Engineer: The target is a T9SS type A sorting domain-containing protein from Parabacteroides, possibly just one domain of it: AYRADDSYVVSCPITFDTLTQFPVTTVYPTMVQKNSPITVKLGMPGEASEAAVIEIYNLNGQLVEKQSTATVETTIPANMASGSYIVKVTTDSGRTTTHKIIVK

The starting design is a 94-residue minibinder: SIDPIFGMSRKEFERKFDKMIKRFEKNKDKLSDKRRQLLEVIKKTFEKFKKSKGKISIMQFVMNVFDGAEEFAEKNGFSEEDMDFVNHDIFNFN

How does it sit?

Analyst: Every structure and outcome here comes from a computed prediction, not from a measurement. The binder's third helix lies across the target's strands. Its M59, V62, M63 and F66 gather around target I86, while D67 and E70 form salt bridges to target K100. In the fourth helix, N87 hydrogen-bonds to the backbone of target T98, and D84 and H88 touch target V24. Binder I5 meets target Y57 and K88, and the first helix leans on target L19.

Engineer: What does the first mutant, F24→H, do?

Analyst: It is predicted to strengthen binding and becomes the running best. The phenylalanine rested against target L19, whereas the histidine has no lasting partner. The binder repositions, so that its M63 reaches target S84 and its D89 no longer crowds the like-charged target D17. The benefit may come from that resettling.

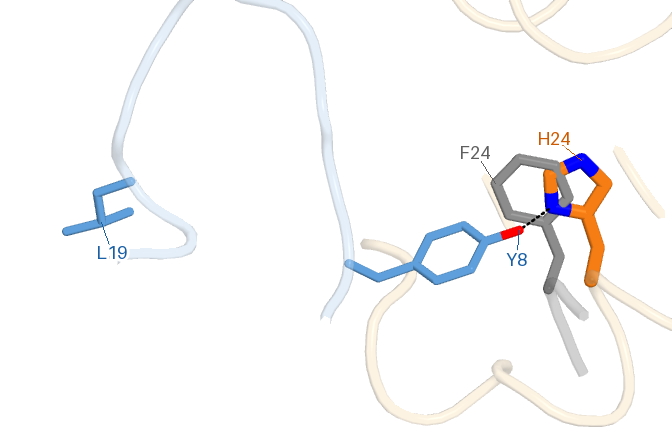
F24→H near target Y8 and L19, with the old side chain gray, the new one orange and target residues blue. The close-ups each come from a single predicted structure, whose polar contacts are dashed; the discussion ignores those that don't recur across predictions.

Engineer: Keeping H24, what about K30→I + S32→N?

Analyst: Predicted binding weakens sharply. Neither binder position, one in the first helix and one in the following loop, holds the target in the running best, yet the mutant has no reliable placement. The contacts don't explain this.

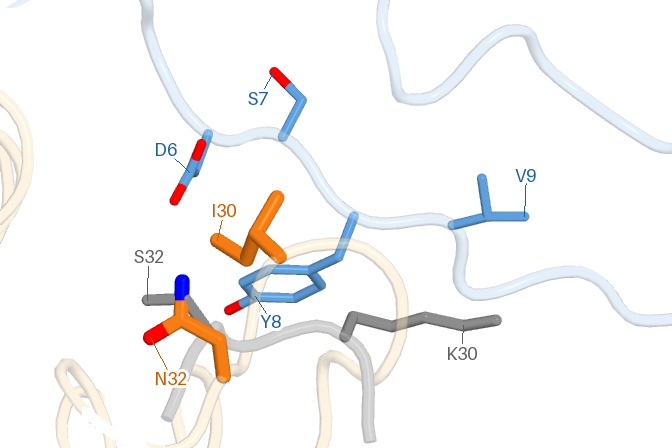
K30→I + S32→N, overlaid on the earlier design's pose, near target D6, S7, Y8 and V9.

Engineer: And E70→Y alone?

Analyst: That is predicted to weaken binding greatly. The glutamate paired with target K100, and with tyrosine the complex cannot be modelled with confidence. Tyrosine is bulkier and uncharged, so I infer that the negative charge beside that lysine matters.

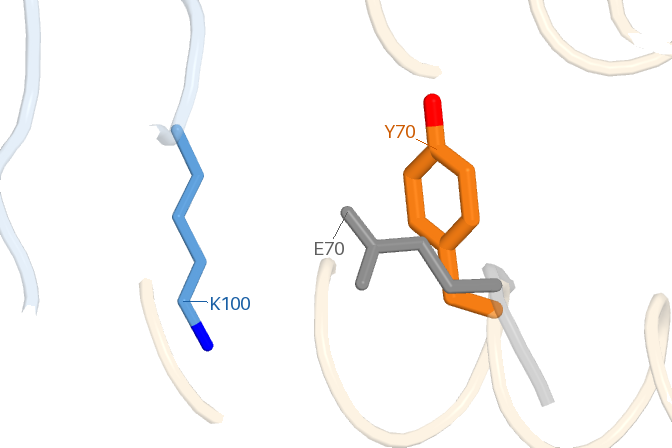
E70→Y beside target K100.

Engineer: How does I5→R + K30→P fare?

Analyst: Binding is expected to be far weaker. Binder I5 lay against target Y57 and made a backbone hydrogen bond to target K88, but the mutant finds no dependable arrangement. Arginine brings positive charge near a lysine, and proline can disrupt the first helix. Either could be responsible.

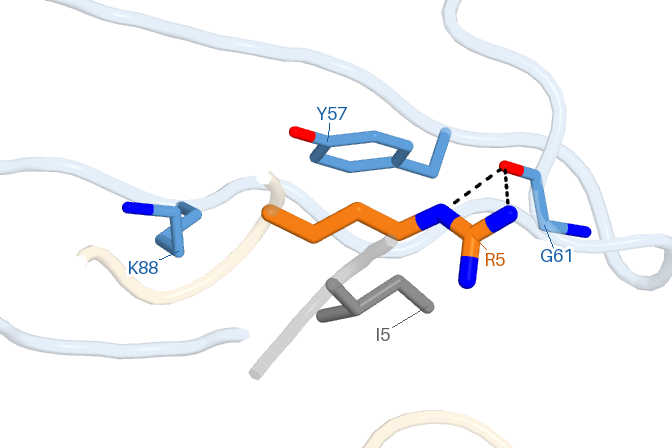
I5→R near target Y57, G61 and K88.

Engineer: What happens with I5→V + S32→K?

Analyst: The pair is predicted to weaken binding. Valine keeps the isoleucine's contacts and adds target G61, and the new lysine reaches target L19. However, the binder moves, and its N87 loses the backbone-to-backbone hydrogen bond with target T98 and its contact with target H99. That loss may outweigh the additions.

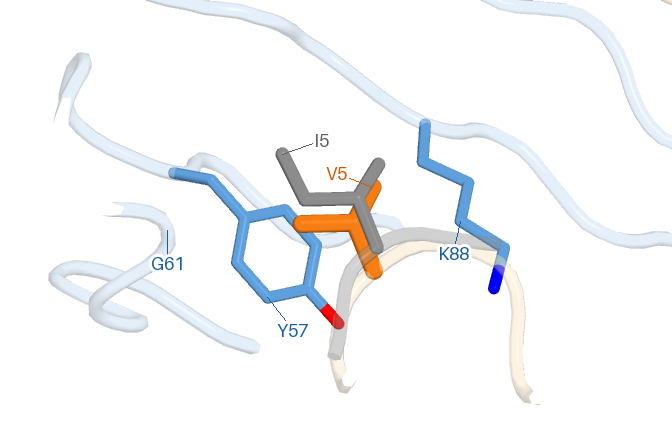
I5→V with target Y57, G61 and K88.

Engineer: What about P4→S + F66→A?

Analyst: A large drop in binding is predicted. Binder P4 touched target G61, and F66 spread across target I86, T98, H99 and K100. The mutant's position is uncertain. Alanine cannot cover what the ring covered, though serine may also loosen the binder's opening loop.

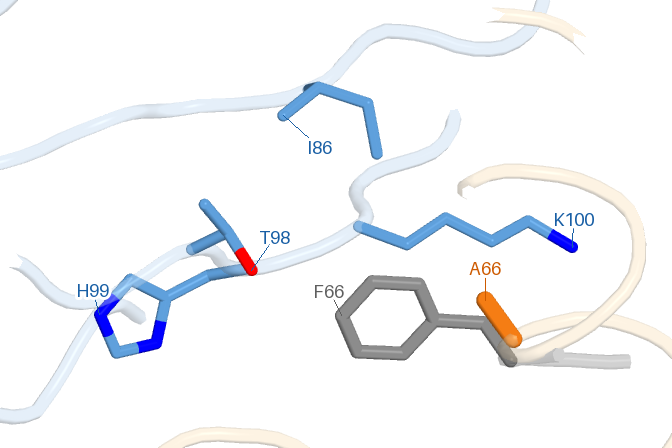
F66→A with target I86, T98, H99 and K100.

Engineer: And R35→N + N94→S?

Analyst: These are predicted to weaken binding severely. Neither the second-helix position nor the binder's last residue engages the target consistently, before or after. The binder does slide, parting its P4 from target G61 and its M63 from target S84, but the contacts hardly account for so large an effect.

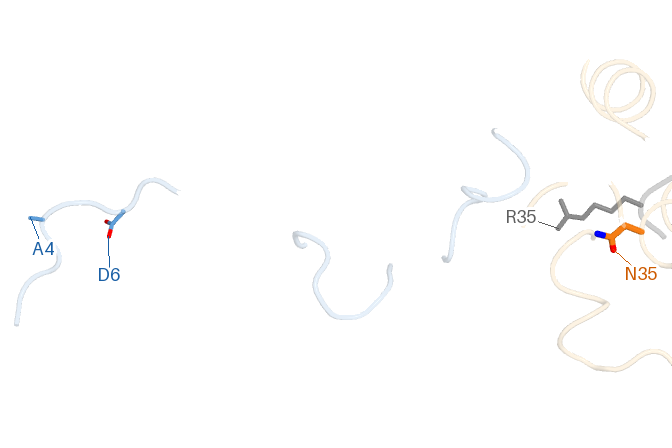
R35→N near target A4 and D6.

Engineer: How does F66→K + E81→K come out?

Analyst: Much weaker binding is the prediction. K66 still lies along target T98, H99 and K100, even hydrogen-bonding to the T98 backbone, but it gives up target I86. Position 81 loses a glancing contact with target R3, and binder F91 leaves target T98. Both edits add positive charge near basic target residues, which plausibly compounds the loss of hydrophobic contact.

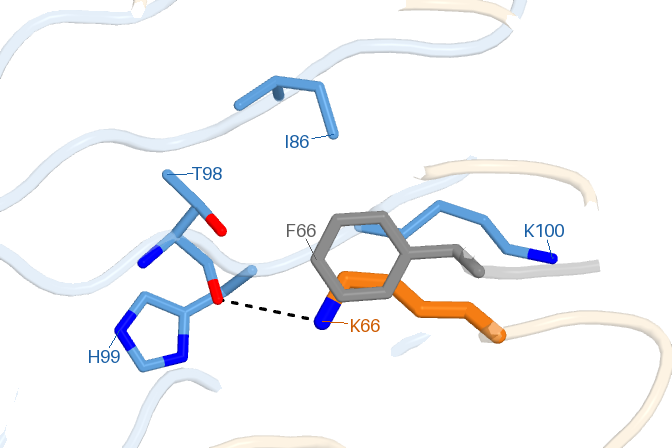
F66→K with target I86, T98, H99 and K100.

Engineer: What does F66→S do by itself?

Analyst: It is predicted to weaken binding drastically. The ring's contacts with target I86 and the stretch from T98 to K100 give way to a complex with no trustworthy geometry. This edit stands alone, so it shows that position 66 matters in its own right. A small polar side chain presumably leaves that patch uncovered.

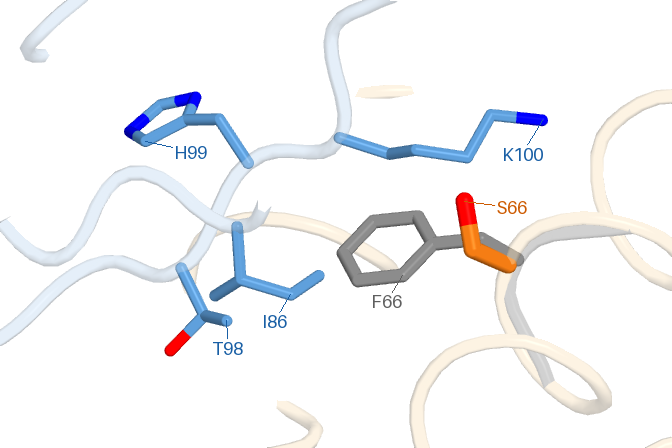
F66→S, overlaid on the earlier design's pose, with target I86, T98, H99 and K100.

Engineer: And F66→E + E70→R?

Analyst: Modelled binding again weakens greatly, and no convincing placement emerges. Glutamate puts a charge where the ring met target I86, while arginine replaces a salt bridge to target K100 with likely repulsion. Moving the acid one helical turn evidently does not compensate.

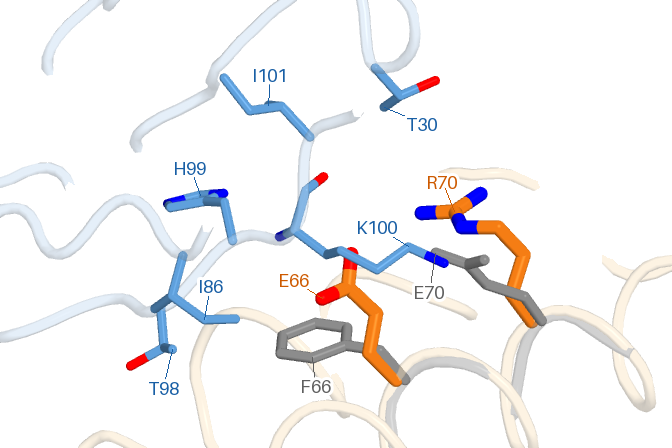
F66→E + E70→R, overlaid on the earlier design's pose, near target I86, T98, H99 and K100.

Engineer: What about F66→L + N92→F?

Analyst: This mutant is predicted to weaken binding, though less than the earlier ones that changed F66. Leucine keeps target T98, H99 and K100 but misses I86. Binder N92 grazed target T96, and F92 finds no regular partner. As the binder adjusts, its D84 gains a salt bridge to target R95, while its H88 loses target V24 and T25. Leucine may be a partial substitute, hydrophobic but too small to span the patch.

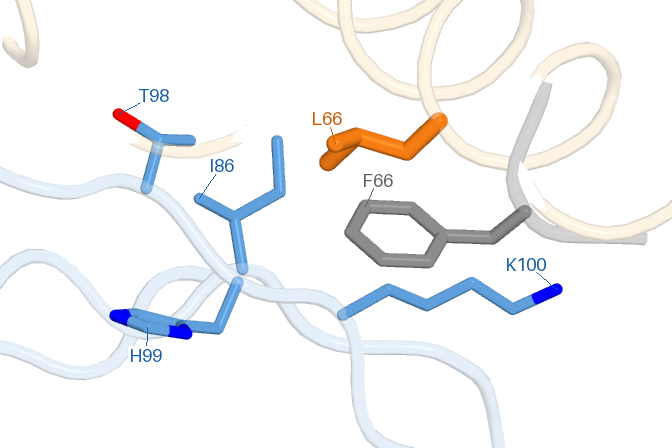
F66→L with target I86, T98, H99 and K100.

Engineer: How about I5→M + H88→E?

Analyst: Together they are predicted to strengthen binding, making this the running best. Methionine retains target Y57 and the backbone bond to K88, and now also nestles against target I86 and K88. Its longer, flexible chain seems suited to that reach. In the fourth helix, E88 keeps the histidine's contacts with target V24 and T97 but drops a hydrogen bond to the T25 backbone. Binder D84 gains target V24, while P4 leaves target G61. Neither edit can take sole credit.

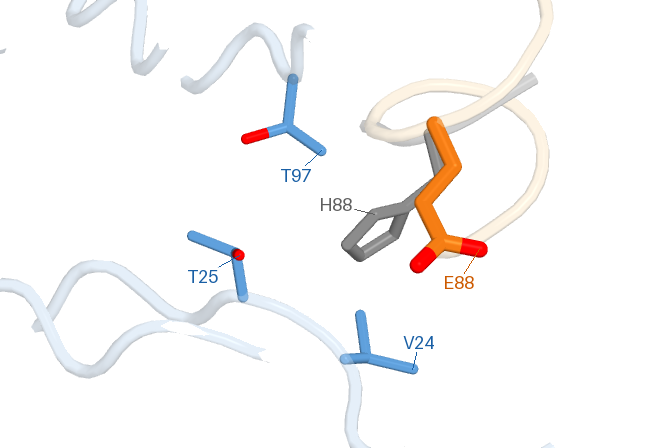
H88→E with target V24, T25 and T97.

Engineer: From that design, what does M5→L + E88→I give?

Analyst: It is predicted to weaken binding by a wide margin. Both new side chains meet the same target residues as the old ones: Y57, I86 and K88 for position 5, and V24 and T97 for position 88. Yet the binder shifts, and although its P4 regains target G61, its N87 loses a hydrogen bond to the target T98 backbone. Branched side chains may seat it less well, but that is a tentative explanation.

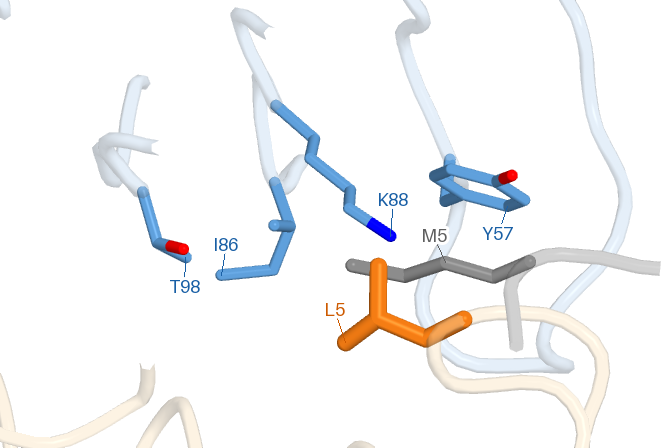
M5→L with target Y57, I86, K88 and T98.

Engineer: And R35→Q + N92→D?

Analyst: Binding is predicted to strengthen, so both edits join the running best. Binder R35 had no persistent contact, whereas Q35 hydrogen-bonds to the backbone of target S11. N92 only brushed target T96, but D92 forms a salt bridge with target R95, lies against R95 and T96, and hydrogen-bonds with target R3 and the T96 backbone. The binder also resettles, bringing its R23 and H24 onto target Y8. An acid suits a spot near arginines, though the effects of the two edits cannot be separated.

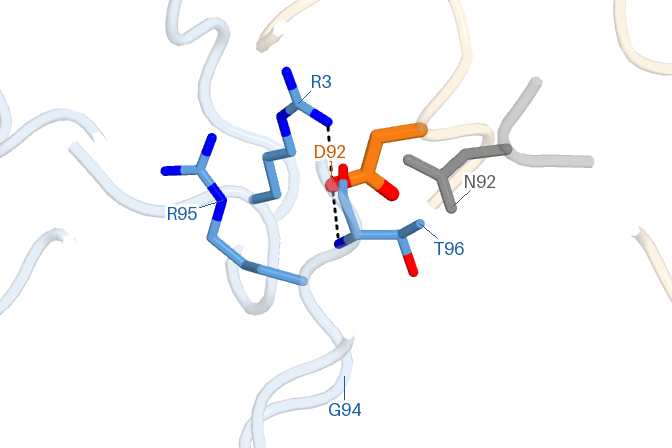
N92→D with target R3, G94, R95 and T96.

Engineer: With those in place, what about N27→Y + F66→N?

Analyst: The prediction is a steep weakening of binding. In the running best, binder N27 touches target Y8 and F66 covers the patch beside target I86, but this mutant cannot be placed reliably. Polar asparagine probably fails to replace the ring, as serine did, so little can be said about the tyrosine.

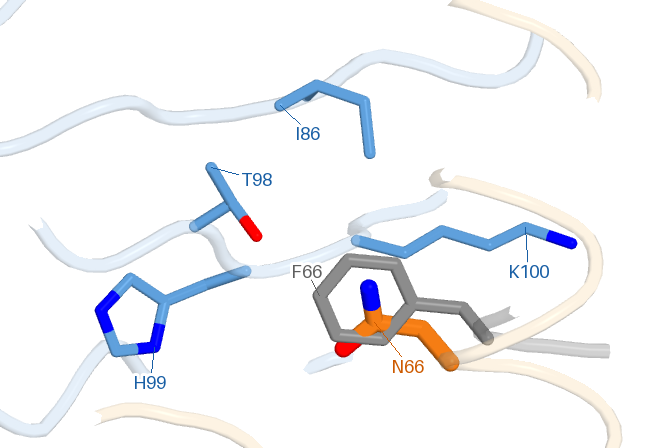
F66→N with target I86, T98, H99 and K100.

Engineer: And R23→K + F66→A?

Analyst: That is predicted to weaken binding heavily. Binder R23 rested on target Y8, although close to the like-charged target R3, and K23 holds neither. The binder adopts a different orientation, with A66 touching target I14 and K100 and losing I86, T98 and H99. This fits the idea that the ring helps fix the binder's position, though the lysine may contribute.

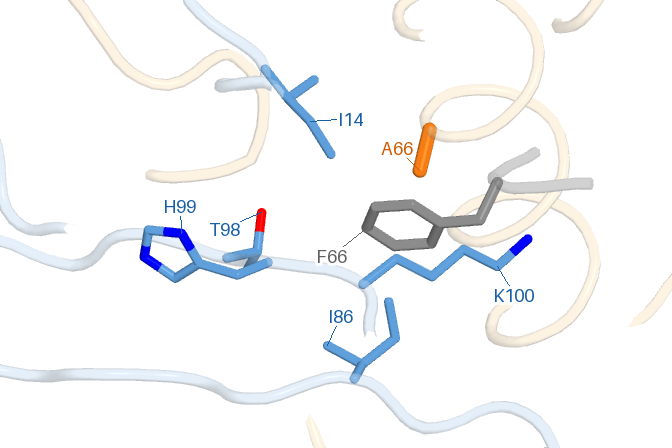
F66→A with target I14, I86, T98, H99 and K100.

Engineer: Which design comes out best overall?

Analyst: The one carrying I5→M + F24→H + R35→Q + H88→E + N92→D. It is predicted to bind far more strongly than the start, with a confidently modelled interface.

Its sequence is: SIDPMFGMSRKEFERKFDKMIKRHEKNKDKLSDKQRQLLEVIKKTFEKFKKSKGKISIMQFVMNVFDGAEEFAEKNGFSEEDMDFVNEDIFDFN

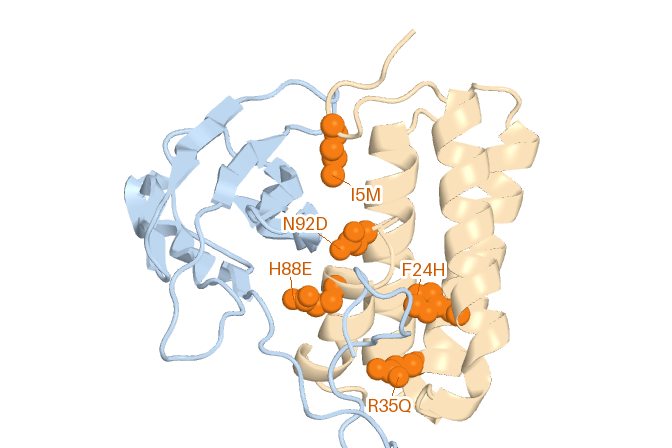
The whole final complex, with the target pale blue, the binder pale orange and side chains that differ from the start as orange spheres.

Engineer: So what does this target want from a binder?

Analyst: The predictions favor hydrophobic cover over target I86 and its neighbors, supplied by binder M5, M59, V62, M63 and especially the aromatic F66. They also favor acids facing the target's basic residues: D67 and E70 at target K100, and E88 and D92 at target R95. Around these sit hydrogen bonds, from binder N87 to the target T98 backbone, from Q35 and D89 to target S11, and from H24 to target Y8. The support for M5, Q35, E88 and D92 comes only from paired edits.

Avoid small, polar or charged side chains at binder position 66, where even the leucine mutant fell short. Keep the acid at position 70, and preserve N87's hold on the target strand. Treat positions away from the interface with care too, since some edits there bring large predicted losses.